Engineer: The target is a YueH-like family protein from Staphylococcaceae.

Target sequence: MALLINKRFIDEGKTIDVYLFEALNNQIIIAIPDWFWSYQMAMTLDEETCFEAILMQLFVFKEEEEAESIASQLTDWIETYKKEKD

Starting minibinder: NILRQKLVFIRNRLVKQQNKGGGTIGFARSAQFFKNVAKQLSPQFPQAKEAVAKFDKIIVLVKDQENLDFDKIIKLMDEVISLVEEMIELAQ

Backbone model:
């Protein structure tokens, strides 16, 4: 079982819990229960590809500027996790 | 119109990926969402039915990370956007 990491940010005055955890085959899962949303992607993606993939998920239900900001934050947490795991 | 804006956002991100030689990870899931929106509009608008068919092609093309044909994907996106613009005009 891979490590579960909890992160938080403020969205529209509310604290939003974000969970990051590894799945099989070098995958990472992002889960945001308050939004009923999750996304799985390969941990081998470079930072720019990771950002783009996440952005393509979030802009569907967030304004584009907000989606970019959140995608950047999620990408930063994932990249930090990758470095600390090494 | 929010639908048109969201589709233009996808198109612009595709152009950005084309210019930097990037991939389209995540684009198929977004395209599927908007295909489902178009499916819901298909009983009222033949343009939506045509858009569904174009989304099917887009989804196949963006999944092929080894042989991305950005020019074709972007052209199909432009055709879908034009269909949406037609539906907006009819609704006014």
């Amino acid at each position: 079982m891979a490590l579960l990491i909890n992160k938080r940010f403020i969205d529209e005055g509310k604290t939003i819990d974000v969970y990051l955890f590894e799945a099989l085959n070098n995958q990472i899962i992002i889960a945001i229960p308050d939004w009923f949303w999750s996304y799985q992607m390969a941990m081998t993606l470079d930072e720019e590809t990771c950002f783009e993939a996440i952005l393509m998920q979030l802009f569907v239900f967030k304004e584009e500027e907000e989606a970019e900001s959140i995608a950047s934050q999620l990408t930063d947490w994932i990249e930090t996790y990758k470095k600390e795991k090494d | 119109n929010i639908l048109r804006q969201k589709l233009v956002f996808i198109r612009n991100r595709l152009v950005k990926q084309q210019n930097k030689g990037g991939g389209t990870i995540g684009f198929a899931r977004s395209a599927q969402f908007f295909k489902n929106v178009a499916k819901q509009l298909s009983p009222q608008f033949p343009q939506a039915k045509e858009a569904v068919a174009k989304f099917d092609k887009i989804i196949v093309l963006v999944k092929d990370q080894e042989n991305l044909d950005f020019d074709k994907i972007i052209k199909l996106m432009d055709e879908v956007i034009s269909l949406v613009e037609e539906m907006i005009e009819l609704a006014q």

Analyst: All structures and outcomes here are computed predictions, not measurements.

Engineer: The binder's Phe27, in helix 2, rests against the target's Glu52 and Met56. What does Phe27→Tyr do?

Analyst: It is expected to enhance affinity greatly, and this candidate becomes the working design. The ring keeps its contacts and adds a hydrogen bond to Glu52, so the new hydroxyl probably explains the gain.

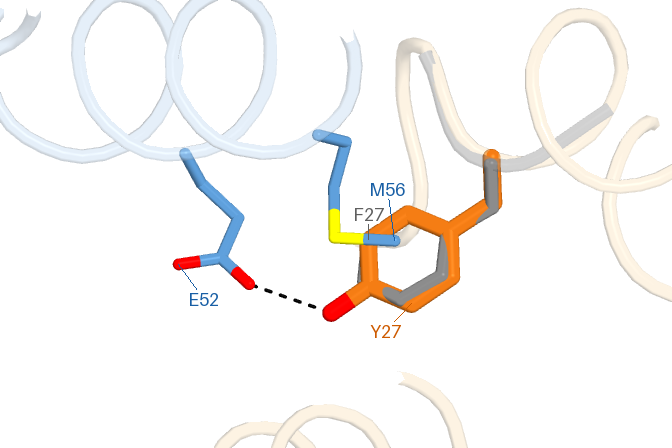
Phe27→Tyr beside target Glu52 and Met56, with the old side chain gray, the new one orange and target residues blue. Each close-up shows one of several predicted models, with close polar atoms joined by dashes; the discussion ignores those that don't recur across predictions.

Engineer: In binder helix 1, Phe9 touches target Leu55, Phe59 and Glu64. What about Phe9→Asn?

Analyst: It scores far below the working design, with no reliable binding pose. A small polar amide probably cannot cover that largely hydrophobic patch.

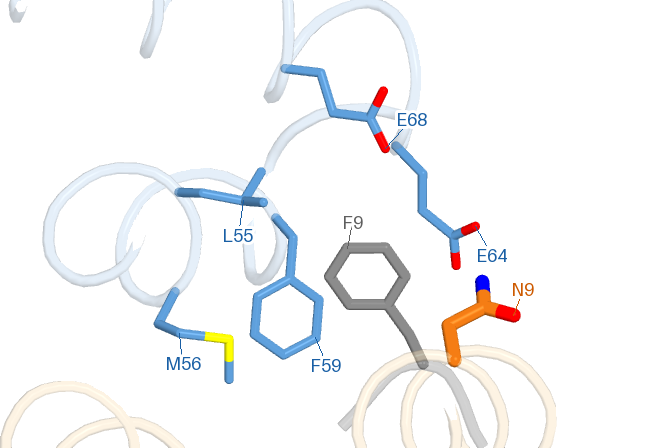
Phe9→Asn, laid onto the earlier pose, near target Leu55, Phe59 and Glu64.

Engineer: And Arg29→Phe with Ser30→Trp? Arg29 hydrogen-bonds to the target's Ser38 backbone and touches Tyr39; Ser30 touches target Met56 and bonds to its backbone.

Analyst: The pair comes out far behind, and the binder cannot be placed confidently. The bulky rings may crowd the interface, though either could be responsible.

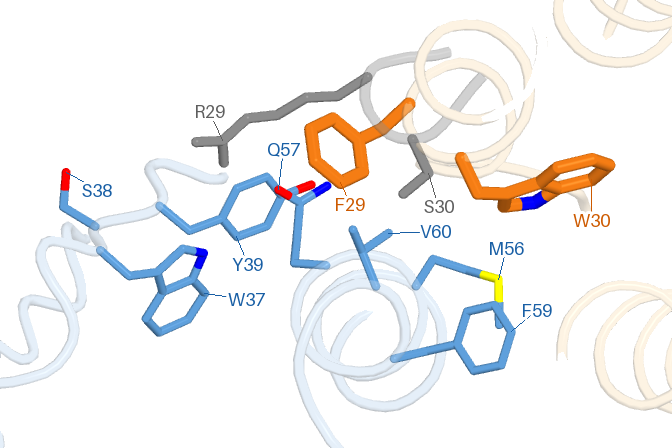
Arg29→Phe and Ser30→Trp near target Ser38, Tyr39 and Met56.

Engineer: Lys20 forms a salt bridge with target Glu48, while Tyr27 meets target Glu52 and Met56. How do Lys20→Asp and Tyr27→Val fare together?

Analyst: They are expected to reduce affinity sharply. No dependable pose emerges. Aspartate may repel Glu48, and valine lacks tyrosine's reach and hydroxyl.

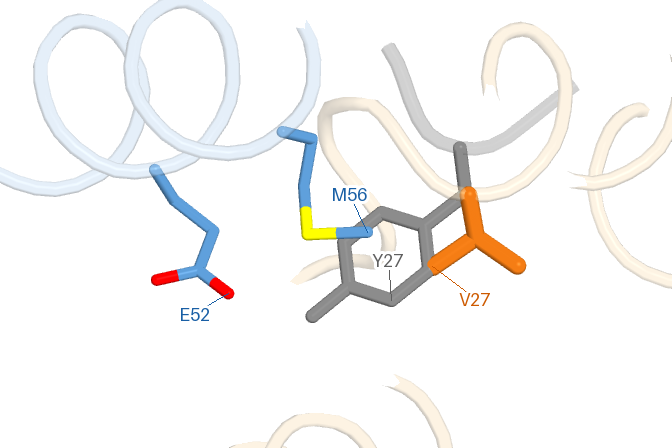
Tyr27→Val, laid onto the earlier pose, beside target Glu52 and Met56.

Engineer: What about Arg13→Ile with Lys20→Ile? Arg13 pairs with target Glu52 and lies against Leu55 and Met56; Lys20 pairs with target Glu48.

Analyst: This candidate falls far behind, its placement uncertain. Losing positive charges opposite an acidic target helix is a plausible cause, but the mutations' effects cannot be separated.

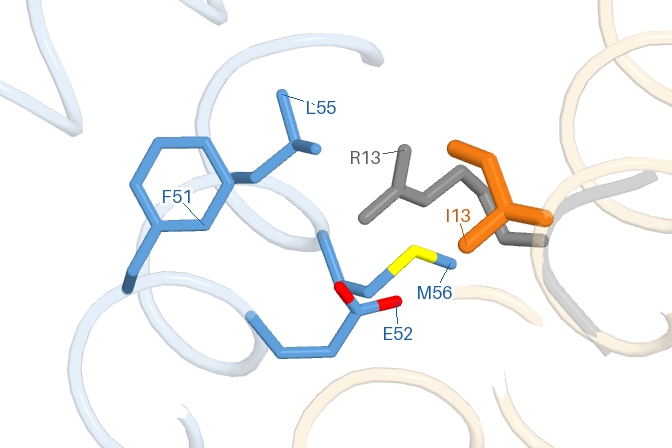
Arg13→Ile, laid onto the earlier pose, near target Glu52, Leu55 and Met56.

Engineer: Tyr27 hydrogen-bonds to target Glu52 and covers Met56. What happens with Tyr27→Trp?

Analyst: Predicted affinity drops steeply, and no convincing complex forms. Tryptophan is aromatic too, so the site seems to care about ring size and donor position.

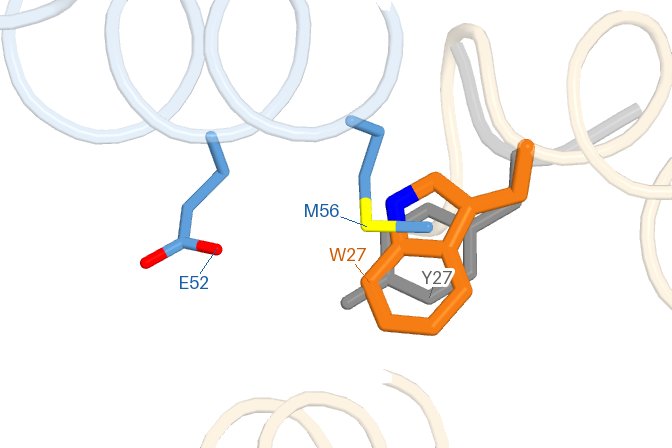
Tyr27→Trp beside target Glu52 and Met56.

Engineer: Gln5, in binder helix 1, only grazes target Glu64. What does Gln5→Arg do?

Analyst: It scores above the working design and is carried forward alongside Tyr27. Arg5 forms salt bridges with target Glu63 and Glu64, and the binder's Lys6 now pairs with Glu64 too. A long, positive side chain appears to suit this acidic patch.

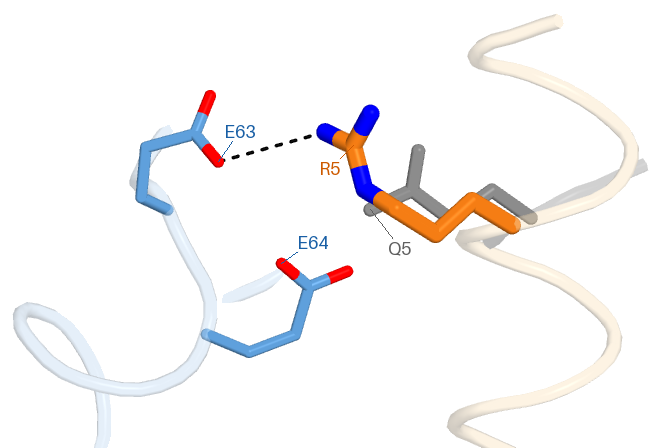
Gln5→Arg beside target Glu63 and Glu64.

Engineer: Gly26, in a binder loop, hydrogen-bonds through its backbone to target Gln57. How about Gly26→Glu?

Analyst: That comes out far behind, without a trustworthy pose. There may be no room for a side chain, or the loop may need backbone angles that favor glycine.

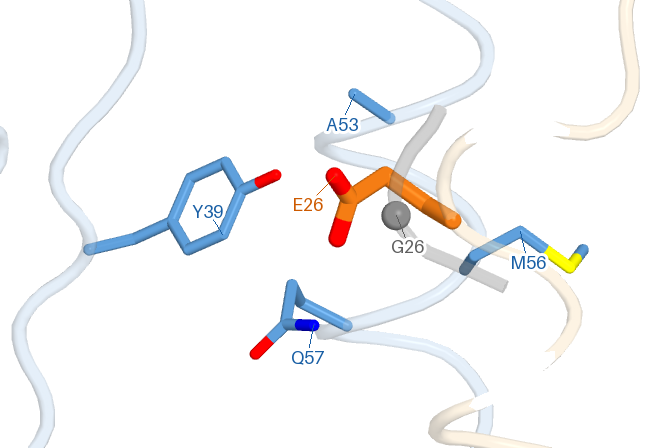
Gly26→Glu near target Tyr39, Ala53, Met56 and Gln57.

Engineer: Phe34, in binder helix 2, sits against target Phe59 and Val60. What about Phe34→Trp?

Analyst: It is expected to reduce affinity greatly. Tryptophan keeps Val60 but loses Phe59, and binder Lys6 loses its salt bridge to target Glu64. The larger ring probably fits poorly and shifts the interface.

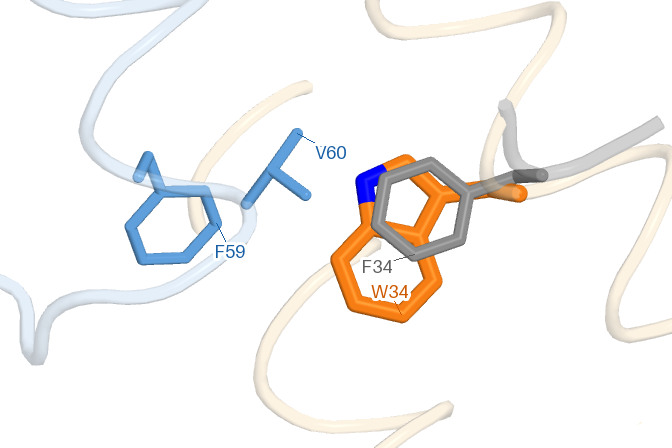
Phe34→Trp beside target Phe59 and Val60.

Engineer: And Arg29→Gln with Gln65→Glu? Arg29 contacts the target's Ser38 backbone and Tyr39; Gln65, in a binder loop, has no steady target contact.

Analyst: The prediction is about level, so the working design stays. Gln29 only brushes target Tyr39 and Gln57, and Glu65 makes no lasting contact. This suggests the bond to Ser38 is dispensable.

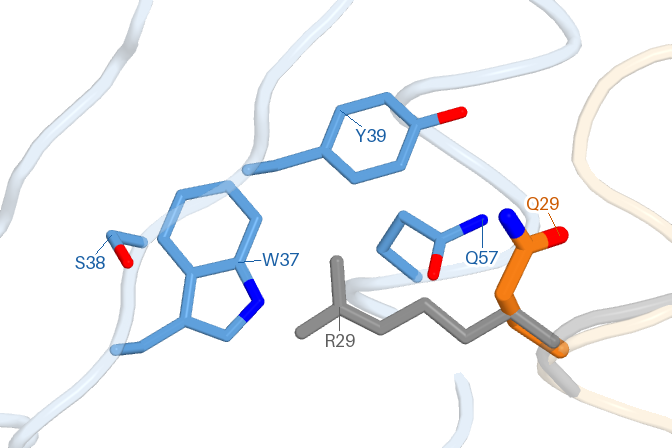
Arg29→Gln near target Ser38, Tyr39 and Gln57.

Engineer: Arg13 meets target Glu52, Leu55 and Met56, and Ser30 bonds to the target's Met56 backbone. What do Arg13→His and Ser30→Pro do?

Analyst: Together they score about the same as the working design and are not kept. His13 hydrogen-bonds to Glu52 and touches Met56, while Pro30 lies against target Met56 and Phe59. Both may be tolerated, or a gain may offset a loss.

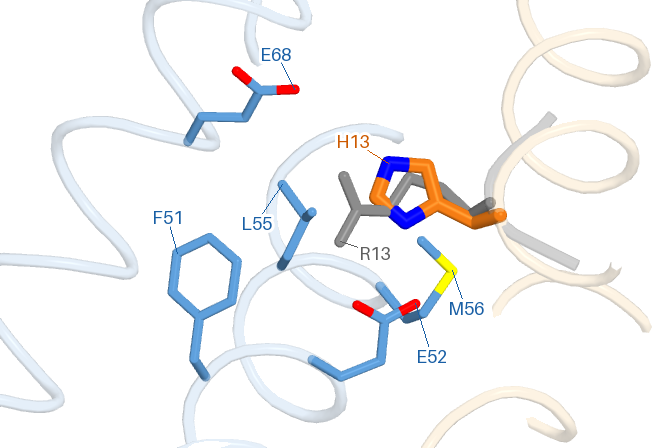
Arg13→His near target Glu52, Leu55 and Met56.

Engineer: How about Phe9→Lys with Ile25→Val? Phe9 covers target Leu55, Phe59 and Glu64; Ile25, in the binder loop, touches target Thr49 and Ala53.

Analyst: The candidate scores far below the working design. Lys9 forms a salt bridge with Glu64 but leaves Leu55 and Phe59, while binder Arg5 and Lys6 lose their bridges to Glu64. Val25 keeps the old contacts and adds target Leu45, so position 9 is the likelier cause, though it is not isolated here.

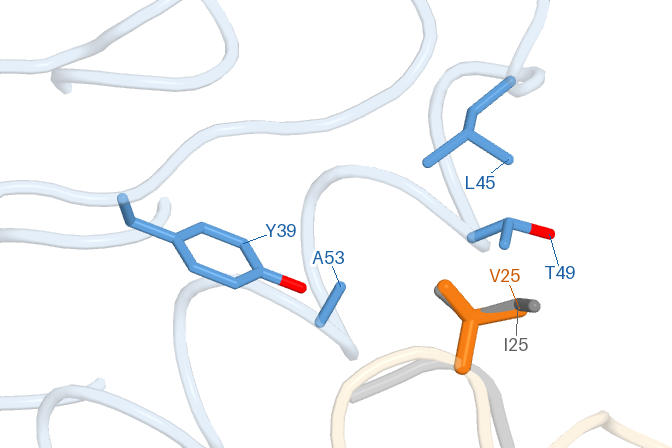
Ile25→Val near target Leu45, Thr49 and Ala53.

Engineer: What if Phe9→Asn, at that same Leu55 and Phe59 patch, accompanies Phe33→Lys? The binder's Phe33 rests on target Val60.

Analyst: A large loss of affinity is predicted. Asn9 touches Phe59 and Glu64 but not Leu55, and Lys33 still reaches Val60. Binder Arg5 and Lys6 again lose their bridges to Glu64. Asn9 was already very costly alone, so the effect of Lys33 is unclear.

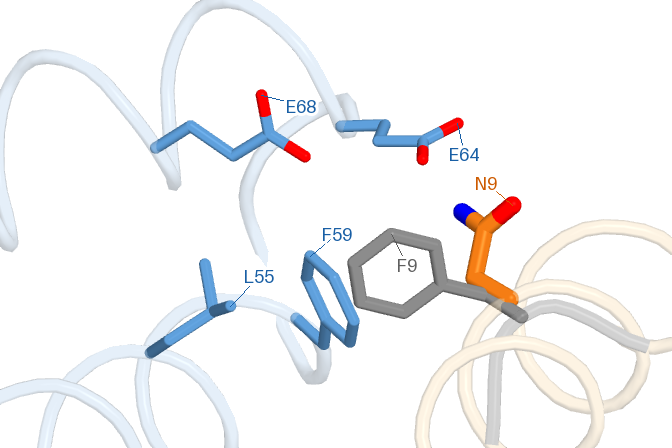
Phe9→Asn near target Leu55, Phe59 and Glu64.

Engineer: Arg5 pairs with target Glu63 and Glu64. What does Arg5→Glu do?

Analyst: It comes out behind in the prediction. Glu5 holds no steady target contact, consistent with repulsion between like charges.

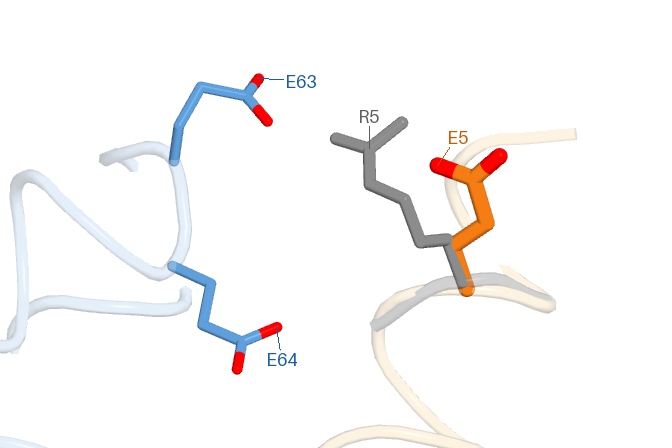
Arg5→Glu beside target Glu63 and Glu64.

Engineer: Ile25 lies against target Thr49 and Ala53. How does Ile25→Lys fare?

Analyst: It is expected to reduce affinity. Lysine touches the same residues, so the contacts do not explain the loss; partly burying a charge may be the cost.

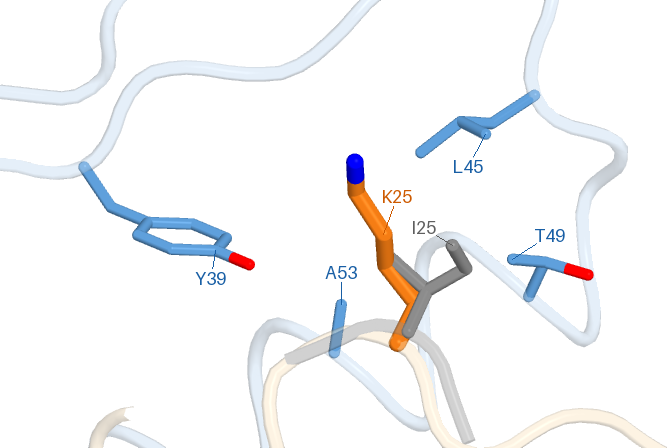
Ile25→Lys near target Leu45, Thr49 and Ala53.

Engineer: And Arg5→Tyr with Phe9→Tyr? Arg5 bridges to target Glu63 and Glu64, and Phe9 covers target Leu55, Phe59 and Glu64.

Analyst: They land far below the working design, with no settled pose. Tyr5 cannot form salt bridges, and Tyr9 may push a hydroxyl into a hydrophobic spot. Either could account for it.

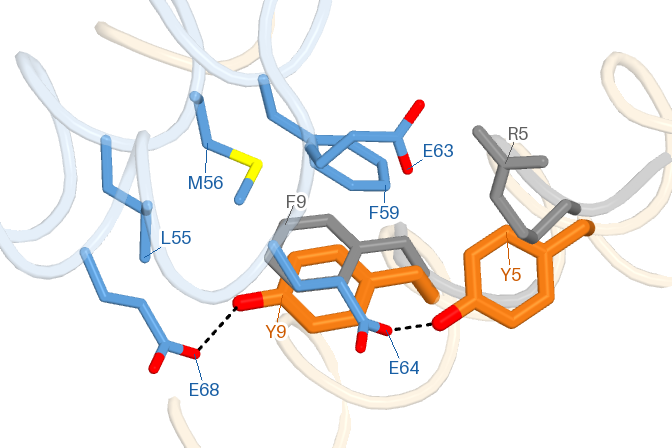
Arg5→Tyr and Phe9→Tyr near target Leu55, Phe59, Glu63 and Glu64.

Engineer: Ile10, in binder helix 1, touches target Met56 and Phe59; Ser30 touches that methionine and bonds to its backbone. What about Ile10→Phe with Ser30→Pro?

Analyst: This candidate comes out ahead and becomes the working design. Phe10 and Pro30 both lie against Met56 and Phe59, and fuller hydrophobic packing may outweigh serine's lost hydrogen bond. Neither mutation appears alone, so the credit belongs to the pair.

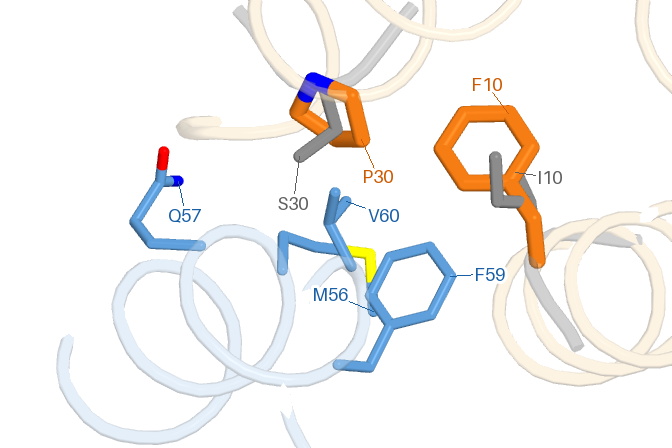
Ile10→Phe and Ser30→Pro near target Met56 and Phe59.

Engineer: Which design is best overall?

Analyst: The one carrying Phe27→Tyr, Gln5→Arg, Ile10→Phe and Ser30→Pro. It scores far above the start, and its interface is confidently predicted.

Final sequence: NILRRKLVFFRNRLVKQQNKGGGTIGYARPAQFFKNVAKQLSPQFPQAKEAVAKFDKIIVLVKDQENLDFDKIIKLMDEVISLVEEMIELAQ

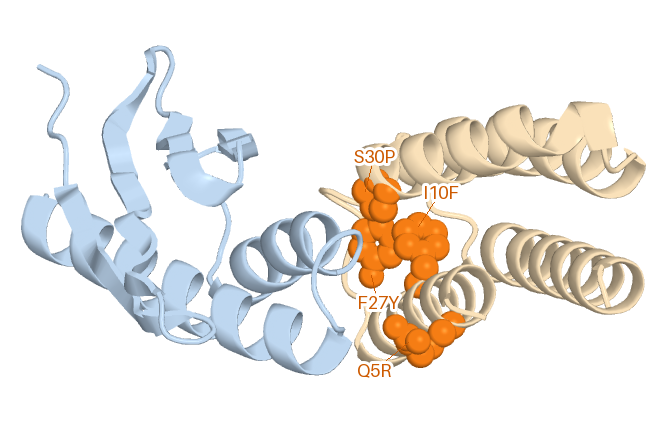
The final complex, with the target pale blue, the binder pale orange and side chains that differ from the start as orange spheres.

Engineer: What does this target want from a binder?

Analyst: The predictions favor hydrophobic cover over the target's Leu55, Met56, Phe59 and Val60, supplied by binder Phe9, Phe10, Pro30, Phe33 and Phe34. Around that core, they favor positive charges and hydrogen-bond donors facing the target's glutamates: binder Arg5 toward Glu63 and Glu64, Lys6 toward Glu64, and Arg13 and Tyr27 toward Glu52. The binder's loop does best with hydrophobic Ile25 and flexible Gly26, while position 29 seems to accept glutamine as well as arginine.

They disfavor polar or charged replacements for binder Phe9, glutamate at 5 or 26, lysine at 25, and tryptophan at 27 or 34, where a smaller ring appears to fit better.